# Single swaps in a nanobody against a PRTase-CE domain-containing protein

The binder covers a largely helical face of a PRTase-CE domain-containing protein from Clostridium beijerinckii, along with neighbouring loop and strand residues. This surface mixes hydrophobic side chains with polar and charged ones. The binder is a 118-residue nanobody with three binding loops, CDR1 to CDR3.

Target sequence: MNVIGNDDLNNALEIAYSKLMRKAIEKGTRIKGDNTLFAGIGEGGKSGSMISYHFRIMNELSEENFLSDETFKYIEKGLVENIILVDDILSTGSQAKKEIEEITKHVLSLGVKNIFLLTVCGMCDGIKMVEDETKAYVFSAFEYSKDDTVMSLDSRFYEGIAYEKRKIIQNRIKQYGNICNNKMPLGYGGIGALIAMYYRMV

Starting binder: QVQLQESGGGLVQAGGSLRLSCAASGSISSINTMGWYRQAPGKEREFVAAIIRSGIIDYADSVKGRFTISRDNAKNTVYLQMNSLKPEDTAVYYCAVFTPSSDDFDYWGQGTQVTVSS

A model of the two together, with the target as the first chain:
């Protein structure tokens, strides 16, 4: 059984960043340290999120490159053109949409032109919803459909298991996921952890 | 500062092959993505291929199956093997390095001309 580790997380964020840079080049967007702030979203997403901290350390960035009460003054001065958000898992996209809308209402009138979201894993429907309903472009290292989750009884997770047993297993996983979700420090749903385990077993 | 030096371009007949290389020097973070872009006359610069430090690769659909990107991390060098070349591949090919750990988030070489004759 594999859980997403630090090396896997670094690789995923690097893949997502490469996709972002490819899009930025297509748009003719200048992304530099002096016009860009990073920010974490999701559980602990303001200034202390685990994924945001990890992204900063892996890239040798300073806290001055991240959105905070101190660096918001650069936005007020019109110096910031780009905000790059970092999250670990985007499932339905509802949480990400709310947080993007929160940030957007504070910054777009102050000269910010682009909002990007980097994720490790993203559900295709959630990605599409966020891109359709917000100003953000989303770049996920790994994209999944619901056929790749334990929530679909026809998913490959249940391959080789009799259909009656799939429902029993799914119900036990839902119960376990609810317990673990309440105790997980990063707020990862059981769906995210099971997706990662599923793909590592295949 | 990062400096990129491309080599290996030239003139080749359709169906032929070329190998591009690009050496990066200077202060590069240990975490970086290396890649290739190209720009034909009168067109915008377009993505060709990228490779992260661990070796995970992405290709543009137009070159998939014909081009192979690789890198040598000890030499900070990225390569592009271009097979089954077509006249549509004619362009200036640019080496790029992406890293958020420096003043600029992207660095570019001067470009090398690849010309594919029919």
């Amino acid at each position: 059984m594999n859980v997403i580790g630090n090396d896997d997380l670094n690789n995923a964020l690097e893949i997502a960043y490469s996709k972002l840079m490819r899009k930025a080049i297509e748009k003719g967007t200048r992304i530099k340290g002096d016009n860009t702030l990073f920010a974490g979203i999701g559980e602990g997403g303001k200034s202390g999120s685990m994924i945001s901290y990890h992204f900063r350390i892996m890239n040798e960035l300073s806290e001055e490159n991240f959105l905070s009460d101190e660096t918001f003054k650069y936005i007020e001065k019109g110096l910031v053109e780009n905000i790059i958000l970092v999250d670990d898992i985007l499932s339905t996209g509802s949480q990400a949409k709310k947080e993007i809308e929160e940030i957007t209402k504070h910054v777009l009138s102050l000269g910010v032109k682009n909002i990007f979201l980097l994720t490790v894993c993203g559900m295709c429907d959630g990605i599409k919803m966020v891109e359709d309903e917000t100003k953000a472009y989303v770049f996920s290292a790994f994209e999944y459909s619901k056929d790749d989750t334990v929530m679909s009884l026809d998913s490959r997770f249940y391959e080789g298991i009799a259909y009656e047993k799939r429902k029993i297993i799914q119900n036990r996983i839902k119960q376990y996921g609810n317990i673990c979700n309440n105790k997980m420090p990063l707020g990862y749903g059981g769906i995210g952890a099971l997706i990662a385990m599923y793909y590592r077993m295949v | 500062q990062v400096q990129l030096q491309e080599s290996g371009g030239g003139l080749v007949q359709a169906g032929g092959s070329l190998r591009l290389s690009c050496a990066a020097s200077g202060s590069i973070s240990s975490i970086n993505t290396m890649g290739w872009y190209r720009q034909a006359p009168g067109k915008e610069r377009e993505f060709v291929a990228a490779i992260i430090r661990s070796g995970i690769i992405d290709y543009a659909d137009s070159v998939k199956g014909r081009f192979t990107i690789s890198r040598d991390n000890a030499k900070n060098t990225v390569y592009l093997q271009m097979n089954s070349l077509k006249p549509e591949d004619t362009a200036v090919y640019y080496c790029a390095v992406f890293t958020p750990s420096s003043d600029d988030f992207d660095y570019w070489g001067q470009g090398t001309q690849v010309t594919v004759s029919s």

Numbering runs sequentially along each chain and follows no antibody scheme. The structures and binding effects, however plausible, are computed rather than measured. Each variant makes one swap in the running best, initially the starting binder, and is compared with it.

## Variant 1: T33D

Binder T33, in CDR1, rests against S18 on a target helix. With T33D, predicted affinity goes down, and the swap is dropped. The aspartate hydrogen-bonds to target S18, but contacts shift elsewhere, with binder I31 leaving target E14 and M58. A negative charge near target E14 may cost more than the new bond returns.

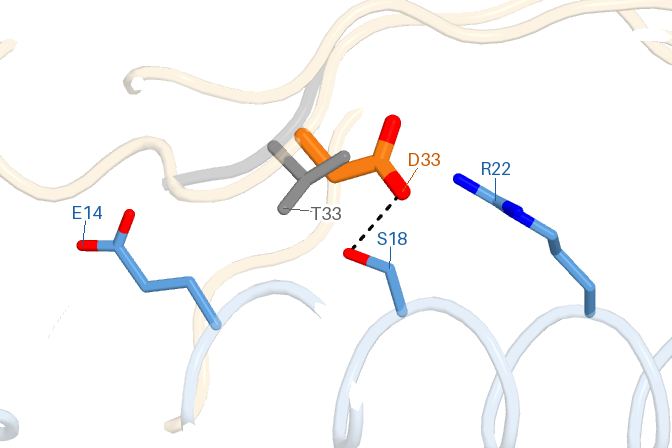
T33D with the old side chain in gray, the new one in orange, and target E14, S18 and R22 in blue. In every panel, a dashed line is a polar contact in that particular model; the description keeps to bonds found in a majority of the models.

## Variant 2: D106N

In CDR3, binder D106 lies against target M21. Predicted binding under D106N is preserved, and the running best stands. Asparagine keeps the same contact, which suggests that removing the charge alone does little beside this hydrophobic residue.

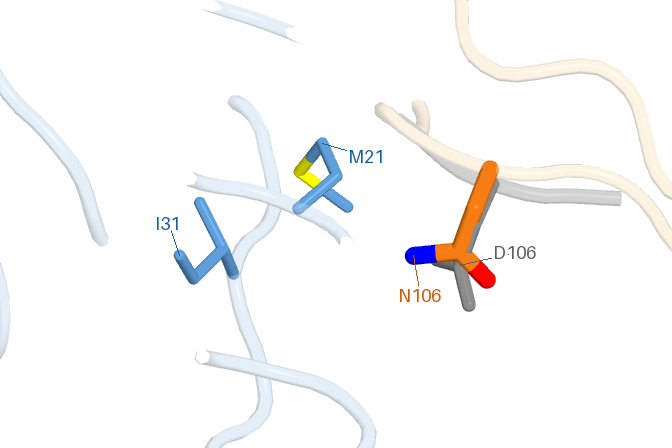
D106N with target M21 and I31.

## Variant 3: P100L

Binder P100, also in CDR3, touches target Y17 and N59. For predicted binding, P100L is inconsequential, so proline stays. Leucine additionally reaches target F38 and F55, and the backbone of binder T99 gains a hydrogen bond to target Y17. The contacts do not explain why these additions bring no clear benefit.

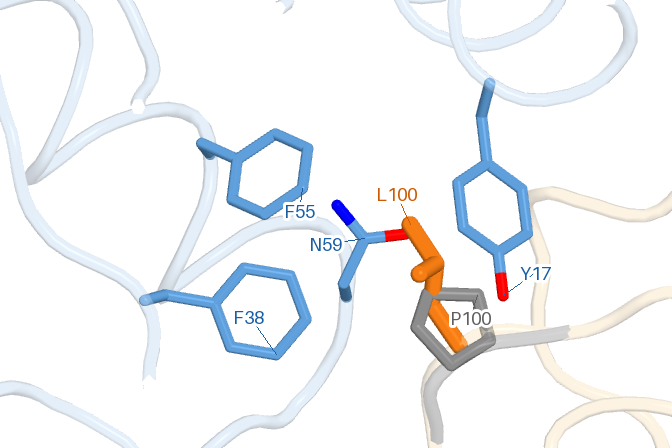
P100L with target Y17, F38, F55 and N59.

## Variant 4: I31D

Binder I31, in CDR1, sits against target E14 and M58. Modelled affinity falls with I31D, and isoleucine is retained. The aspartate finds no stable partner, and although polar contacts form elsewhere, binder D103 loses its backbone hydrogen bond to target G33. Lost packing and repulsion from target E14 are plausible causes.

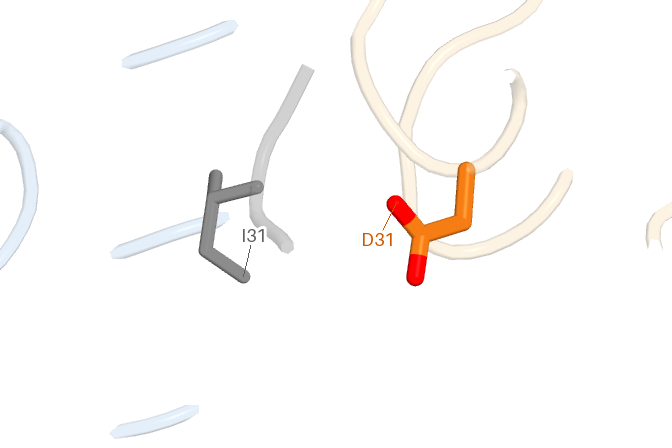
I31D, with the old binder laid onto the new pose and no target residue near enough to draw.

## Variant 5: I56V

In CDR2, binder I56 makes a hydrophobic contact with target I15. Binding under I56V is expected to hold steady, and the swap is not adopted. Valine still reaches target I15, so the extra carbon of isoleucine appears dispensable.

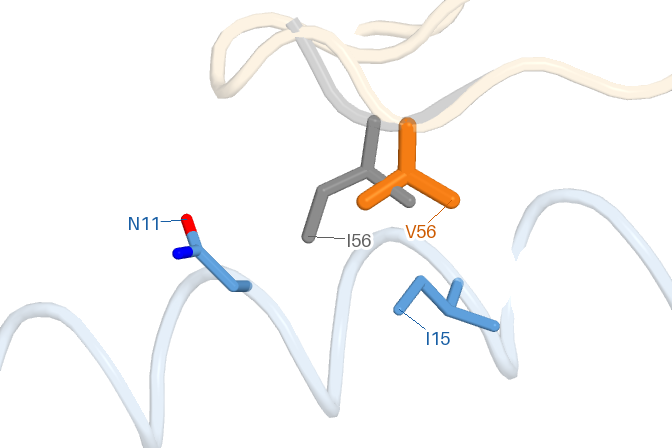
I56V with target N11 and I15.

## Variant 6: D104N

Binder D104, in CDR3, forms a salt bridge with K32 in a target loop. For computed binding, D104N makes little difference, and aspartate stays. Asparagine only grazes the lysine. The lost bridge probably contributes little, as is common where water competes for surface charges.

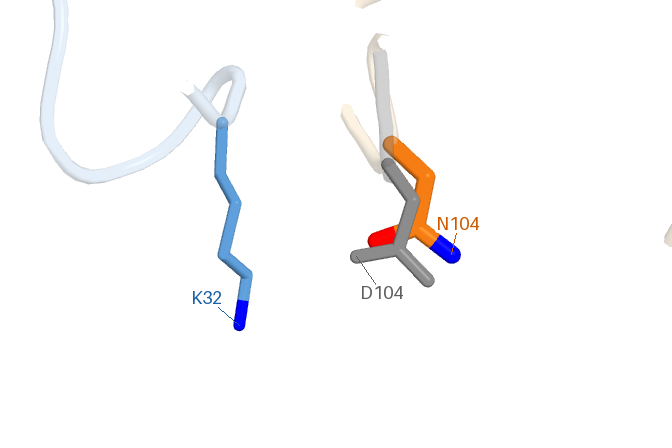
D104N with target K32.

## Variant 7: D103E

The backbone of binder D103, in CDR3, hydrogen-bonds to that of target G33. Predicted affinity is flat with D103E, leaving the running best unchanged. Glutamate keeps the bond, and its extra length presumably matters little because the main chain makes the contact.

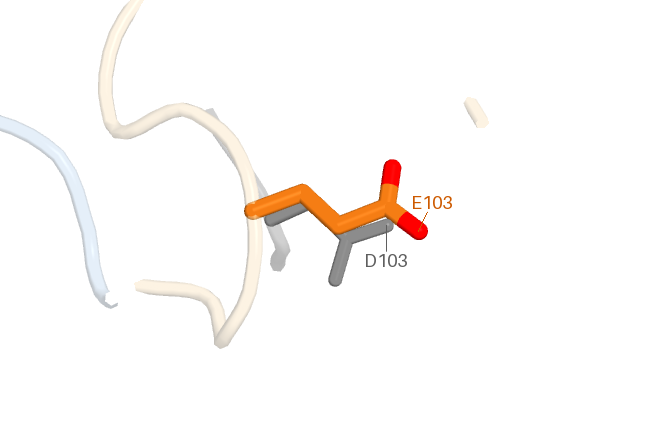
D103E, with no target residue close enough to be drawn.

## Variant 8: D106L

Binder D106 holds its charged side chain against target M21. Predicted binding under D106L is improved, and this variant becomes the running best. Leucine touches both M21 and I25 on the target helix. Since asparagine makes no difference here, the gain probably comes from added hydrophobic packing more than from charge removal.

Distant changes may also contribute. Binder N32 and T33 gain hydrogen bonds to the target's E14 backbone and S18, respectively, and binder R53 forms a salt bridge with target E14. Binder I31 meanwhile loses its contacts with target E14 and M58.

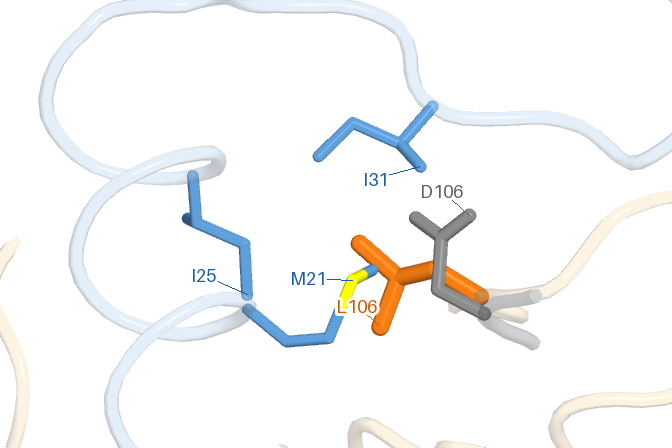
D106L with target M21, I25 and I31.

## Variant 9: D103I

With L106 in place, binder D103 still pairs with target G33 through the backbone. For modelled binding, D103I is neutral, and it is not carried forward. Isoleucine preserves the hydrogen bond but apparently finds nothing to bury its hydrophobic side chain against.

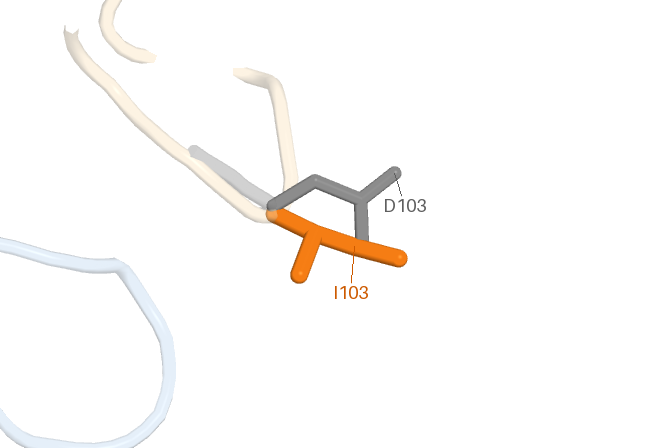
D103I, with no target residue within drawing range.

## Variant 10: S29R

Binder S29, in CDR1, only brushes E60 in a target loop. Computed affinity stays level with S29R, so serine remains. Arginine could in principle pair with the glutamate, but its contact is just as marginal. A nearby opposite charge seems insufficient to secure a salt bridge.

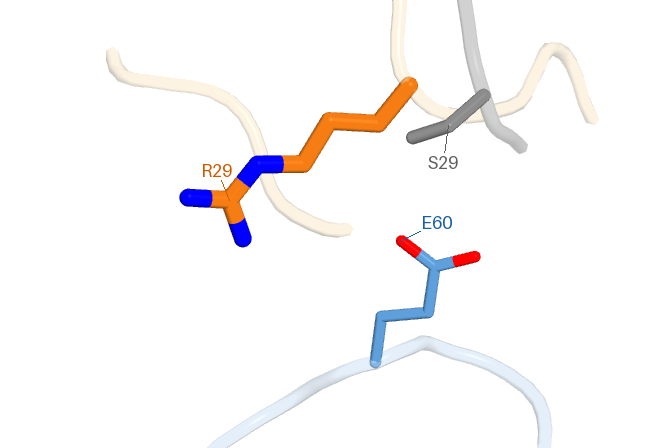
S29R with target E60.

## Variant 11: S30N

The next CDR1 residue, binder S30, also makes only glancing contact with target E60. Binding under S30N is predicted to improve, and the swap joins D106L in the running best. Asparagine hydrogen-bonds to the backbone of target M58 and N59 and rests against target E60. Its amide likely spans a gap that the shorter serine cannot.

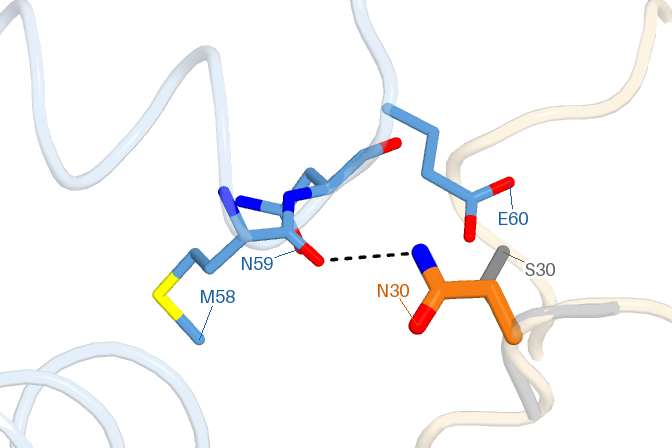
S30N with target M58, N59 and E60.

## Variant 12: N30A

Binder N30 now links CDR1 to the target backbone at M58 and N59 and touches target E60. For predicted binding, N30A is harmful, and asparagine is kept. Alanine loses those hydrogen bonds and scarcely reaches the glutamate, while binder D58 loses its packing against target R22. Together with the serine result, this suggests that the position rewards both reach and hydrogen bonding.

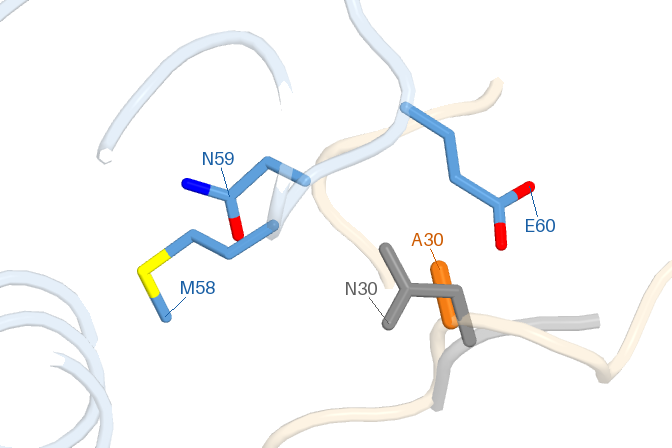
N30A with target M58, N59 and E60.

## Variant 13: P100I

In CDR3, binder P100 still lies against target Y17 and N59. Predicted affinity rises with P100I, which enters the running best. Isoleucine keeps those partners and adds target F38, F55 and L61, a hydrophobic cluster. Nearby, binder F98 shifts from target Y17 toward R22 and I25, and binder N30 loses its hydrogen bond to target M58.

Isoleucine branches closer to the backbone than leucine and may fit the cluster better, since leucine misses target L61. However, P100L precedes the adoption of D106L and S30N, so the comparison does not isolate shape.

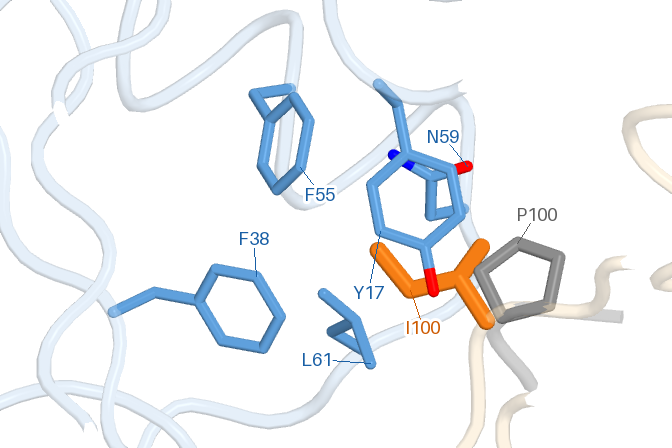
P100I with target Y17, F38, F55, N59 and L61.

## Variant 14: I100F

Binder I100 sits among target Y17, F38, F55, N59 and L61. Modelled binding under I100F is impaired, so isoleucine stays. Phenylalanine touches the same residues, and binder R53 gains a hydrogen bond to target N59. However, binder F105 loses contact with target M21 and T36, and binder N32 loses its bond to the backbone of target E14. The larger ring may fit only by disturbing its surroundings.

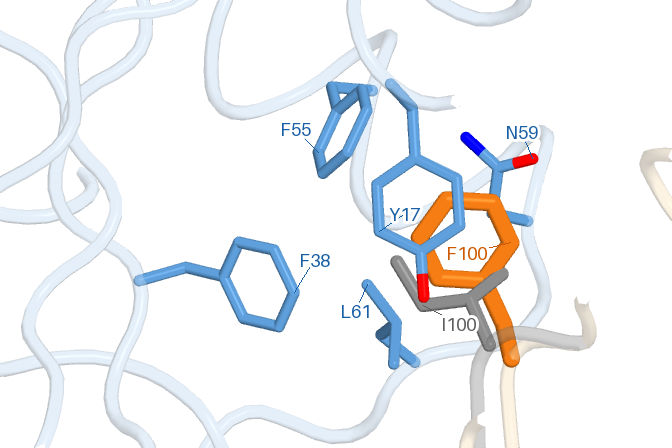
I100F with target Y17, F38, F55, N59 and L61.

## Variant 15: S54Q

Binder S54, in CDR2, touches target N11 and hydrogen-bonds through its backbone to target E14. For expected binding, S54Q is of little consequence, and serine is retained. Glutamine keeps the contact with target N11 but not the hydrogen bond, suggesting that this bond is a minor contributor.

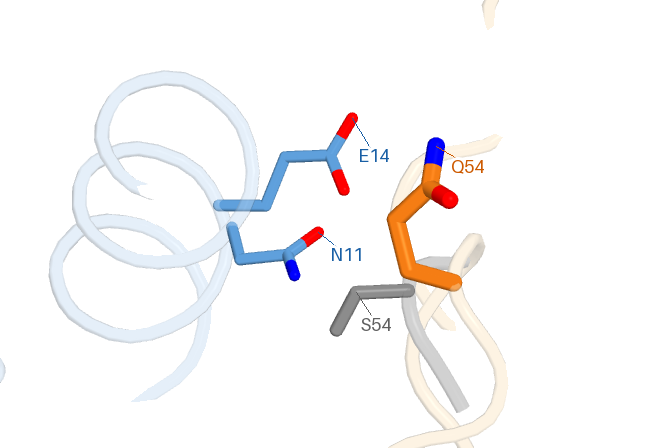
S54Q with target N11 and E14.

## Variant 16: D103H

Binder D103 continues to meet target G33 backbone to backbone. Predicted affinity is essentially unchanged with D103H, and the swap is set aside. Histidine maintains the bond, as glutamate and isoleucine do, consistent with a contact that depends little on the side chain.

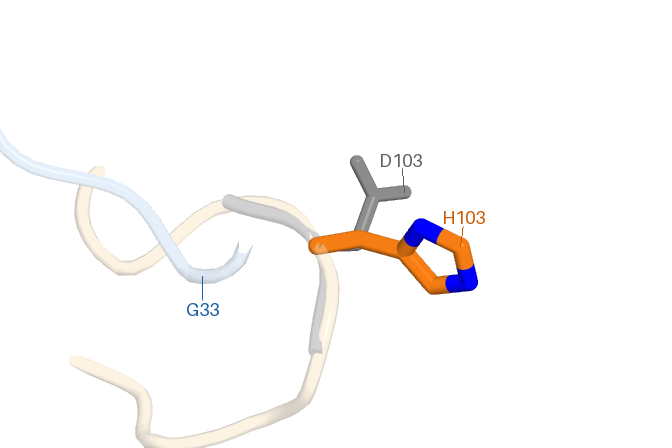
D103H with target G33.

## Variant 17: D104N

In the running best, binder D104 no longer forms a salt bridge with target K32 and only skims it. Computed binding under D104N is preserved, and aspartate stays. Asparagine touches the lysine just as lightly, while binder I100 loses contact with target F38 at no evident cost. The charge at this position again appears unimportant.

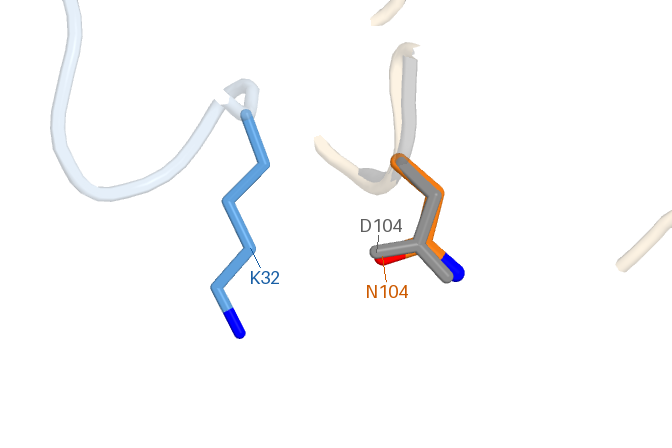
D104N with target K32.

## The combined swaps: S30N, P100I and D106L

The overall best design is variant 13, which carries S30N, P100I and D106L. It is predicted to bind far better than the starting nanobody, and its interface is modelled with confidence.

Final binder: QVQLQESGGGLVQAGGSLRLSCAASGSISNINTMGWYRQAPGKEREFVAAIIRSGIIDYADSVKGRFTISRDNAKNTVYLQMNSLKPEDTAVYYCAVFTISSDDFLYWGQGTQVTVSS

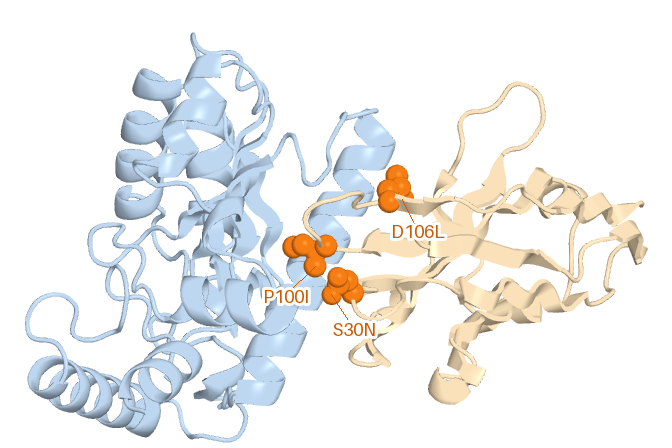
The whole final complex, with the target in pale blue, the binder in pale orange, and the side chains changed by S30N, P100I and D106L as orange spheres.

## What this target wants from a binder

The predictions favor aliphatic side chains where CDR3 meets two hydrophobic patches: isoleucine at binder position 100 against target Y17, F38, F55 and L61, and leucine at 106 against target I25. Binder Y37, F98 and W108 also gather around target I25, while binder F105 covers target M21, I31 to G33, T36 and F38. These aromatic positions are untested, so their roles rest on modelled contacts alone.

Polar contacts border this core. Binder N32 and R53 engage target E14, binder T33 hydrogen-bonds to target S18, and binder D58 pairs with target R22. At binder position 30, the predictions prefer asparagine to serine or alanine, probably for its reach to the target backbone, although it is not among the final model's main contacts. Binder position 103 contributes through its backbone and tolerates every side chain tried, and the swaps tried at 29, 54, 56 and 104 change little.

The predictions disfavor aspartate at binder positions 31 and 33, near the acidic target E14, as well as trimming position 30 to alanine or enlarging position 100 to phenylalanine.